# Mutating a minibinder against a DUF2750 domain-containing protein

The target is a DUF2750 domain-containing protein from Desulfuromonadia.

Target sequence: MSIEYLGEKVFLQESKDAAQVWVLRGTHKNIYAMELDKTGFSLPVWSSEEKAADFVKNARPIGQKYKPEAVPLGVFSQTWLSDQSMAIAELQINPDGKSTRVLVITKEEFWSIQA

Starting binder sequence: GEIPTRTIRVRFEYRGLLEPFEIEIEVPDDRERNFPTYDQLAAAMAAELRANGVEVDEDRLFDNVDFIDPLNEDSLSQ

Co-folded model of the target and the binder:
């Protein structure tokens, strides 16, 4: 029995129930993401506004620049995770802003879990 | 060997200076990804600024930093 499977299931169930995921919107229409050497971007996502707000509160330097924003789940999965316009390689699932260790899934794993 | 690592790249502007700055921070790359602490990020930014001859007000570091985010919503077709 793995806590990792539960965390993924909670994220997906809550996001499906709300029909949206949460990201951090910055200035100039930028979205908070971490650039990875040679592999594209690692995008933090949250299943609720409250979890995203907790991250912003705990991660003060980021909180000074970014605000939680909801993205419709259909737009997120079909447009943002498309191979055509972005190099999102992985998703950080519900990071809390206190721990350096974060549950990560690939976009392929995100698609397989939806099935 | 040692625990594998990966590099997180951070770009920023400081106090409206014309040139941007870039740092790279190595973190452990295990099953759960590790990311820099805010103290590590601050120290790395301050070190890079000082290496370029910039005076750093450590108490106001993040007040004076504008992160350069490479991911832009316009490219997301929203």
């Amino acid at each position: 029995m793995s806590i990792e499977y539960l965390g993924e299931k909670v994220f997906l169930q809550e996001s499906k129930d709300a029909a949206q995921v949460w990201v951090l919107r910055g200035t100039h229409k930028n979205i908070y993401a971490m650039e990875l050497d040679k592999t594209g971007f690692s995008l933090p996502v949250w299943s609720s506004e409250e979890k995203a707000a907790d991250f912003v509160k705990n991660a003060r330097p980021i909180g000074q620049k970014y605000k939680p924003e909801a993205v419709p789940l259909g737009v997120f999965s079909q447009t943002w995770l498309s191979d055509q316009s972005m190099a999102i390689a992985e998703l950080q699932i519900n990071p809390d802003g206190k721990s350096t260790r974060v549950l990560v899934i690939t976009k392929e794993e995100f698609w397989s879990i939806q099935a | 060997g040692e625990i594998p690592t990966r590099t997180i790249r951070v770009r920023f502007e400081y106090r409206g200076l014309l040139e941007p700055f870039e740092i790279e921070i190595e973190v452990p790359d295990d099953r759960e990804r590790n990311f820099p602490t805010y103290d590590q990020l601050a120290a790395a930014m301050a070190a890079e600024l000082r290496a370029n001859g910039v005076e750093v007000d450590e108490d106001r570091l993040f007040d004076n930093v504008d992160f350069i985010d490479p991911l832009n919503e316009d490219s997301l077709s929203q």

Every structure and binding outcome described here comes from prediction, not from experiment.

## R11K/D30K/D69Y

The first candidate changes the binder's Arg11, in the first strand, and its loop residues Asp30 and Asp69. Their contacts are unknown, because the starting design cannot be placed reliably on the target. As a variant of that design, R11K/D30K/D69Y is predicted to be a weaker binder and is set aside. Its placement is also uncertain, so no contact explains the decline.

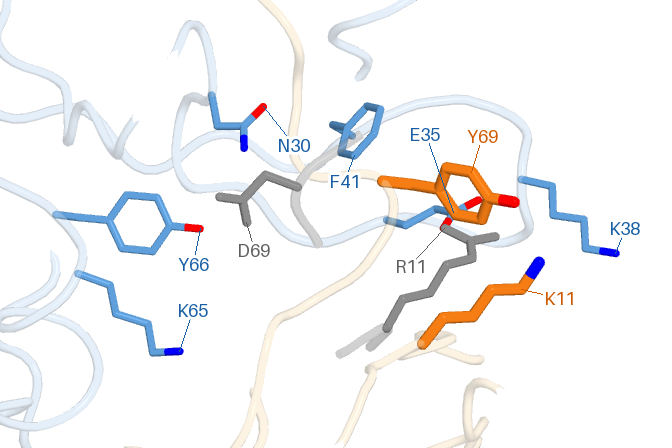
The D69Y and R11K sites with target residues including Glu35, Lys65 and Tyr66, with old side chains gray, new ones orange and target residues blue. Dashes in these pictures mark polar contacts in a single prediction; the text follows the consensus of the predictions, so the two can differ.

## R11K

Here Arg11, still without a defined partner, becomes lysine on its own. Under R11K, predicted affinity holds roughly steady, and the starting sequence remains the working design. The binding mode is still unresolved, but the result suggests that the previous decline involved D30K, D69Y or the combination.

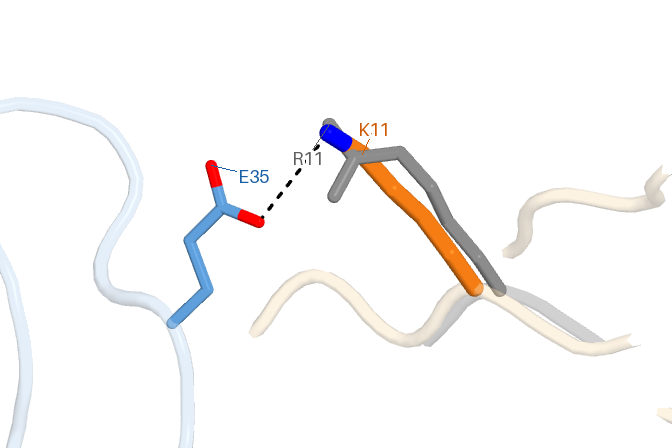
The R11K site with target Glu35.

## E32I

Glu32, in the binder's third strand, has no assignable contacts before it becomes isoleucine. Predicted binding goes up, and E32I enters the working design. The complex now has a defined arrangement, with Ile32 resting against target Glu4, Arg101 and Leu103. A β-branched hydrophobic residue favors strand geometry and can cover both a leucine and the aliphatic stems of charged side chains. Removing an acid near target Glu4 may also help.

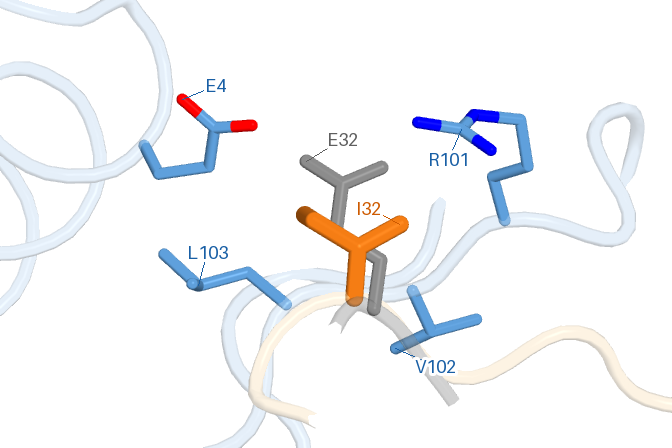
The E32I site with target Glu4, Arg101, Val102 and Leu103.

## F35S/P70N/L76D

The binder's loop residue Phe35 lies against target Met34, Gln92 and Val102, and its backbone hydrogen-bonds to that of target Thr100. Pro70, in another loop, touches target Phe41, while Leu76 in the second helix meets target Trp80 and Ile88. Predicted binding after F35S/P70N/L76D is far worse than that of the working design, and the candidate is dropped. The binder no longer settles in a credible position. Making these nonpolar side chains polar probably removes much of the hydrophobic contact, though the blame cannot be divided among them.

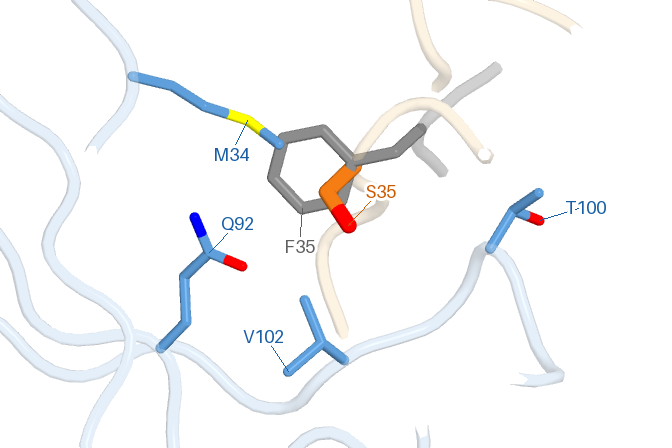
The F35S site with target Met34, Gln92, Thr100 and Val102.

## P70L

Pro70, the neighbor of target Phe41, now changes alone to leucine. The variant is predicted to be about as effective a binder, and proline stays. Leu70 touches target Asn30 instead, and the binder's Glu73 no longer sits near the like charge of target Glu69. Gains and losses may cancel, and the proline ring appears dispensable.

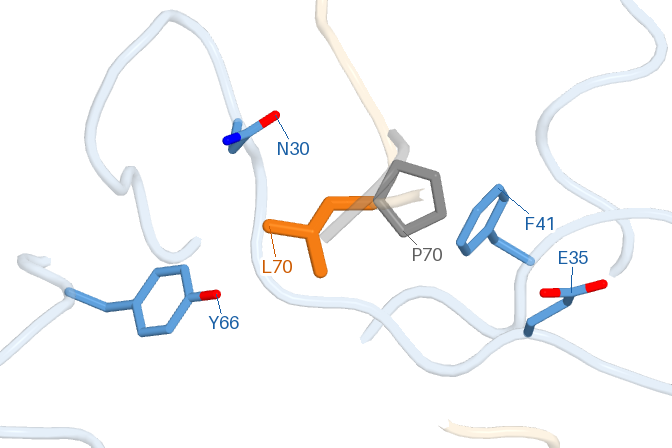
The P70L site with target Asn30, Glu35, Phe41 and Tyr66.

## N34E

Asn34, in the binder's third strand, only grazes target Thr100 and Arg101. Under N34E, predicted affinity rises, and the mutation is kept. Glu34 lies against target Thr100, hydrogen-bonds to it and forms a salt bridge with target Arg101. A carboxylate plausibly suits this spot because it is a strong hydrogen-bond acceptor and complements the nearby positive charge.

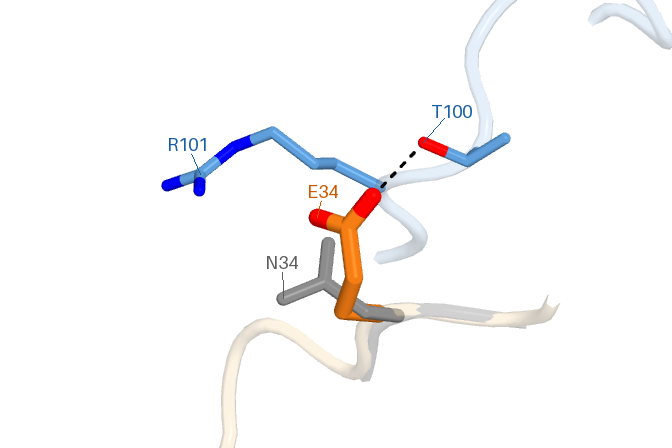
The N34E site with target Thr100 and Arg101.

## D30T/T37S/F62Y

All of these binder residues lie in loops. Asp30 brushes target Val104, Thr37 brushes target Thr100, and Phe62 rests on target Pro61. With D30T/T37S/F62Y, computed binding improves, and the candidate becomes the working design.

Thr30 has no lasting partner, Ser37 remains marginal, and Tyr62 preserves the contact between an aromatic ring and the proline. The binder's Arg6 loses its packing with target Asp37, and its Asp66 loses a salt bridge to target Lys65. These changes do not explain the gain, and no single mutation can be credited.

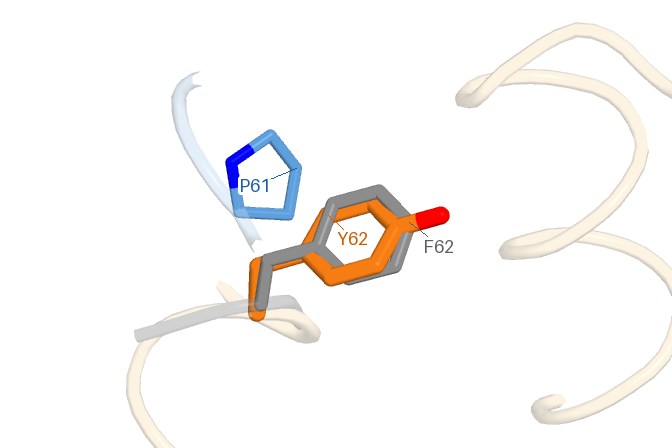
The F62Y site with target Pro61.

## R33K/P70D/D74F

Arg33, in the binder's third strand, forms a salt bridge with target Glu90, pairs its backbone with target Val102 and leans on target Val104. Pro70 touches target Phe41, and Asp74 in the second helix packs and pairs its charge with target Lys29. Predicted binding after R33K/P70D/D74F is much worse than that of the working design, which stands.

Lys33 retains the arginine's contacts. Asp70 turns to target Asn30 and Tyr66, hydrogen-bonding to the latter, while Phe74 finds no stable partner. The binder's Tyr38 also leaves target Pro61, and its Asn72 loses a hydrogen bond to target Asn30. Disruption around target Lys29 and Asn30 is a plausible cause, though the mutations are not separated.

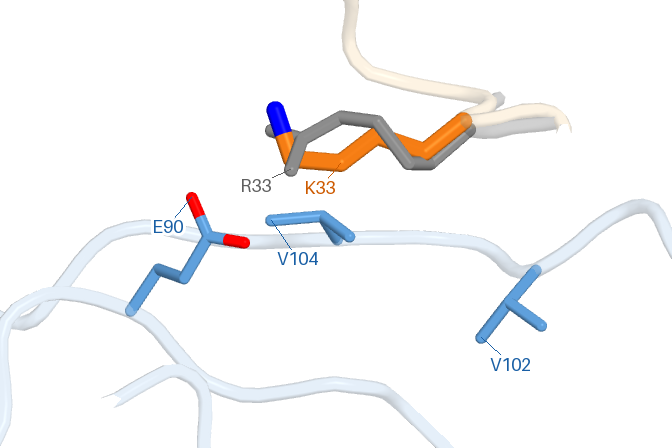
The R33K site with target Glu90, Val102 and Val104.

## R6E

Arg6, in the binder's first strand, forms a salt bridge with target Glu90. The R6E variant is predicted to be a weaker binder and is not retained. Glu6 touches target Leu36, but the salt bridge is gone. With target Asp37 also nearby, this acidic patch probably favors a positive side chain.

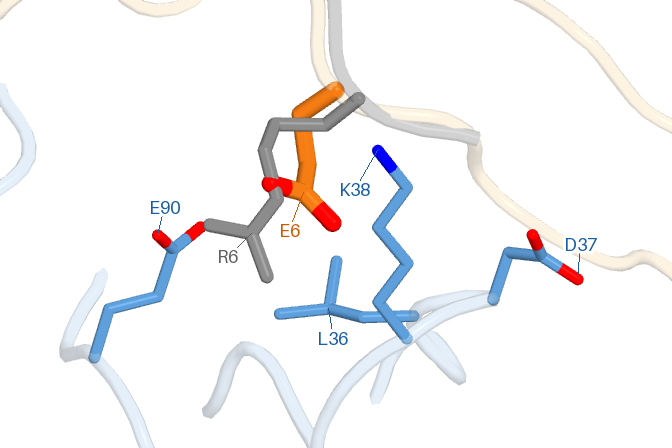
The R6E site with target Leu36, Asp37, Lys38 and Glu90.

## E2P/L18P/R60E

Glu2, Leu18 and Arg60 sit in binder loops with no persistent target contact. Under E2P/L18P/R60E, predicted affinity goes up, and all three mutations are carried forward. The new residues likewise stay clear of the target, although the binder's Arg6 regains its packing with target Asp37. Prolines may stiffen the loops and R60E shifts the overall charge, but the contacts offer little explanation.

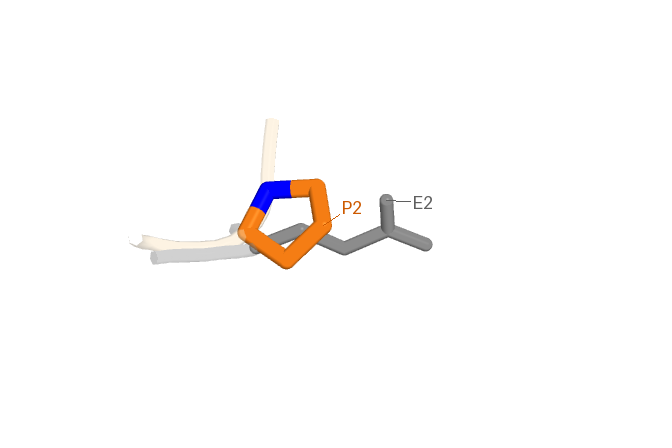
The E2P site, with no target residue close enough to be drawn.

## E34D

In the current working design, Glu34 packs and hydrogen-bonds with target Thr100. When it is shortened to aspartate, predicted binding stays about level, and glutamate remains. Asp34 keeps the hydrogen bond but gives up the packing, suggesting that the carboxylate matters more than side-chain length.

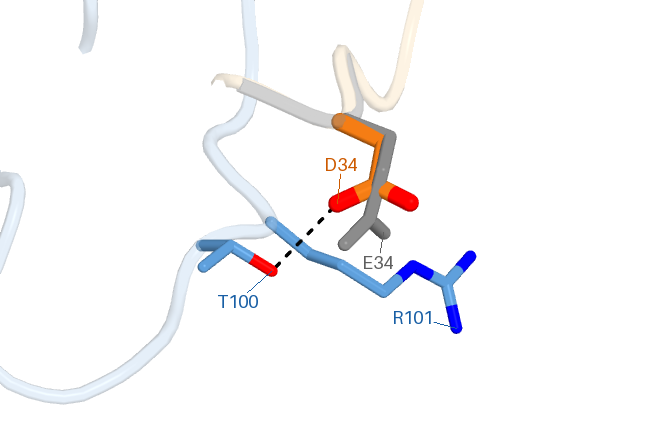
The E34D site with target Thr100 and Arg101.

## L71P

The binder's loop residue Leu71 nestles against target Ile31, Ala33 and Phe41 and makes a backbone hydrogen bond with target Ile31. Predicted binding after L71P is worse than that of the working design, so leucine stays.

Pro71 only skims target Lys29, Asn30 and Met86. Hydrogen bonds from the binder's Phe67, Asn72 and Glu73 to target Lys65, Asn30 and Lys29, respectively, disappear, although its Val65 gains one to target Lys65. Proline lacks an amide hydrogen and restricts the backbone, which probably unsettles the whole segment.

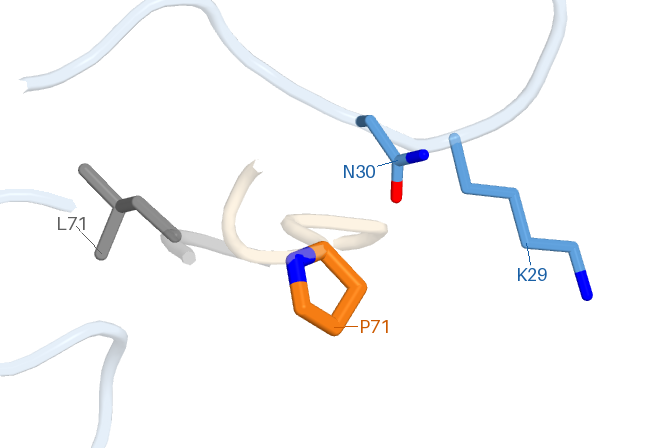
The L71P site with target Lys29 and Asn30, with the old binder laid onto the new pose.

## R11M

Arg11, in the first strand, now forms a salt bridge with target Glu35. The R11M variant is predicted to bind about equally well and is not adopted. Met11 makes no steady contact, so the bridge seems to contribute little, perhaps because the binder's Arg9 also engages that glutamate.

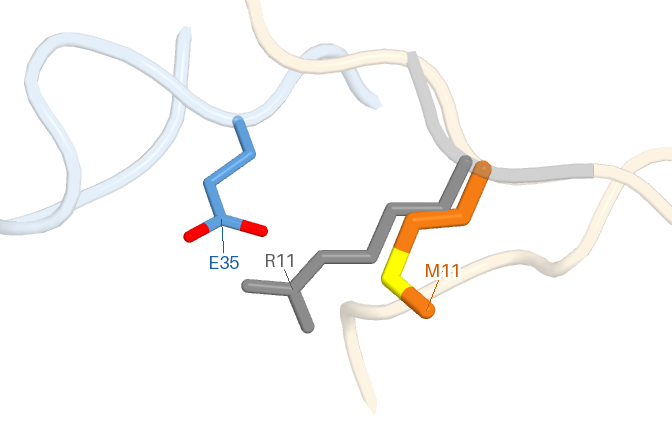
The R11M site with target Glu35.

## R9K

Arg9, on the same strand, meets target Glu35 through backbone hydrogen bonding, packing and a salt bridge. It also lies against the like-charged target Lys38. Under R9K, predicted affinity is essentially unchanged, and arginine stays.

Lys9 keeps the backbone bond and packing with target Glu35, but loses the salt bridge and moves clear of target Lys38. Lost attraction and relieved repulsion may balance. Elsewhere, the binder's Arg6 and Thr7 loosen their hold on target Asp37, while its Arg31 gains a salt bridge to target Glu4.

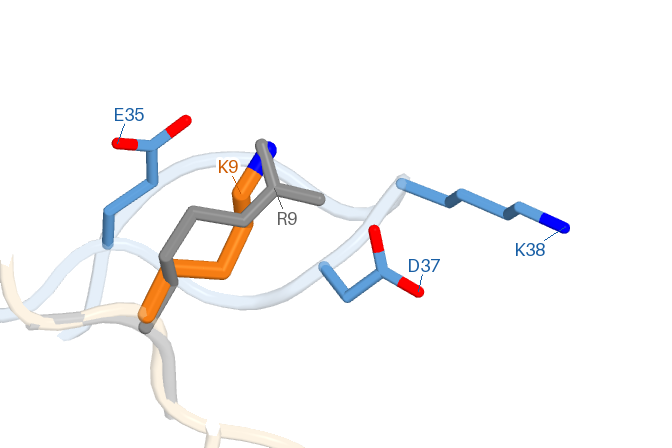
The R9K site with target Glu35, Asp37 and Lys38.

## R31E/D69T/E73D

The binder's loop residue Arg31 forms salt bridges with target Glu8 and Glu109 and pairs its backbone with target Val104. Asp69 touches target Asn30, hydrogen-bonds to target Tyr66 and pairs with target Lys65. Glu73, in the second helix, has a salt bridge to target Arg25 and a backbone bond to target Lys29. With R31E/D69T/E73D, predicted binding falls steeply, and the candidate is discarded.

Glu31 disengages, Thr69 retains only the contact with target Asn30, and Asp73 keeps its salt bridge without the backbone bond. Placing an acid beside the target's glutamates is a likely liability, but the other mutations may share responsibility.

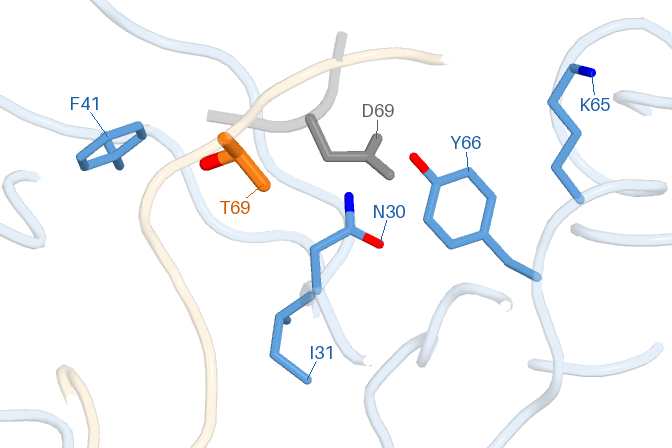
The D69T site with target Asn30, Ile31, Phe41, Lys65 and Tyr66.

## Y38F/E58F/D69V

Tyr38, in the binder's first helix, rests on target Ala59 and Pro61, while Glu58 sits in a loop without a regular partner. Asp69 engages target Asn30, Lys65 and Tyr66. Predicted binding after Y38F/E58F/D69V is on par with that of the working design, which is retained.

Phe38 extends its contacts to target Ile62, Phe58 stays unengaged, and Val69 shifts to target Tyr32 and Ala33. The binder's Asp66 picks up a salt bridge with target Lys65 as its Phe67 loses a hydrogen bond there. New packing and the substitute bridge may offset the loss of Asp69's polar contacts.

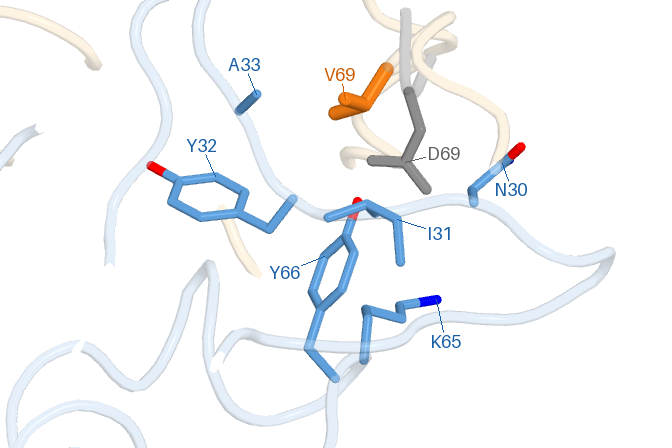
The D69V site with target Asn30, Tyr32, Ala33, Lys65 and Tyr66.

## R6I/R33Y/F67M

Arg6 now lies against target Leu36 and Asp37, forming salt bridges with target Asp37 and Glu90. Arg33 also pairs with target Glu90, alongside target Val102 and Val104. Phe67, in the binder's fourth strand, touches target Ile62 and makes a backbone hydrogen bond to target Lys65. The R6I/R33Y/F67M variant is predicted to be a far weaker binder and is rejected.

Ile6 touches only target Leu36, and Met67 merely grazes target Tyr66. Tyr33 keeps the valine contacts but offers target Glu90 a neutral hydrogen bond. Stripping positive charge from this acidic patch probably hurts, as R6E suggested, and the lost aromatic packing may add to the damage.

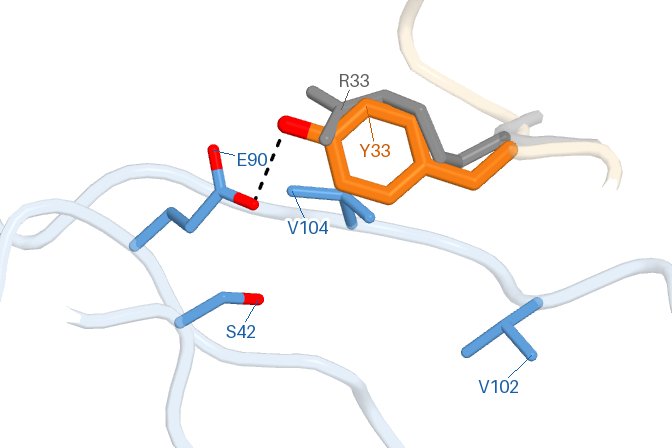
The R33Y site with target Ser42, Glu90, Val102 and Val104.

## R33Y/E73D/D74W

The binder's Arg33, Glu73 and Asp74 form salt bridges with target Glu90, Arg25 and Lys29, respectively, and Glu73 also bonds to the backbone of target Lys29. Under R33Y/E73D/D74W, predicted affinity drops sharply, and the working design is unchanged.

Tyr33 stays with target Val102 and Val104 but loses target Glu90. Asp73 again keeps its salt bridge without the backbone bond, and Trp74 finds no lasting contact. The binder's Arg6 also withdraws from target Leu36 and Asp37. Losses at separate charged patches likely add up, although none of these mutations is tested alone.

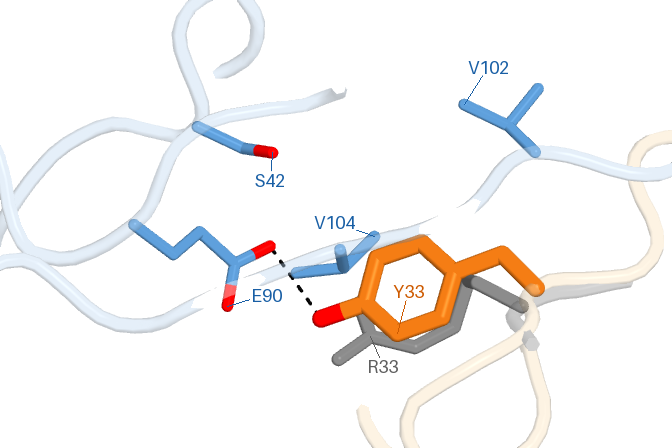
The R33Y site in this candidate, with target Ser42, Glu90, Val102 and Val104.

## The final design

The best design overall is the one reached with E2P/L18P/R60E, and it carries E2P/L18P/D30T/E32I/N34E/T37S/R60E/F62Y relative to the start. It is predicted to bind far better than the starting design, through a confidently modelled interface.

Final binder sequence: GPIPTRTIRVRFEYRGLPEPFEIEIEVPDTRIREFPSYDQLAAAMAAELRANGVEVDEDELYDNVDFIDPLNEDSLSQ

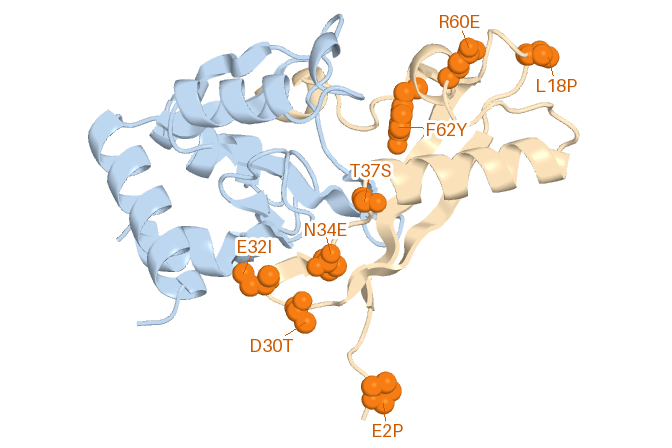
The whole final complex, with the target pale blue, the binder pale orange and side chains that differ from the start as orange spheres.

## What the target asks of a binder

The predictions favor a binder that combines backbone pairing with well-placed side chains. Binder residues 7 and 9 pair with target Asp37 and Glu35, residues 31, 33 and 35 with target Val104, Val102 and Thr100, and residues 71 and 73 with target Ile31 and Lys29.

Single mutations give the clearest guidance. They favor arginine at binder position 6 near target Asp37 and Glu90, isoleucine at 32 against target Leu103, either acid at 34 beside target Thr100, and leucine at 71 against target Ile31, Ala33 and Phe41. Lysine at 9, methionine at 11 and leucine at 70 are tolerated without a predicted gain.

Combined mutations suggest, less firmly, keeping positive residues at binder positions 31 and 33, glutamate at 73 and aspartate at 74, each facing an opposite charge. They also support hydrophobic side chains at 35 and 76 and phenylalanine at 67, while either phenylalanine or tyrosine appears acceptable at 38 and 62, beside target Pro61.

The predictions argue against an acid at position 6 and proline at 71. They also counsel caution with charge reversal at 31, polar replacements at the hydrophobic contacts, and aromatic rings in place of the charges at 33 and 74.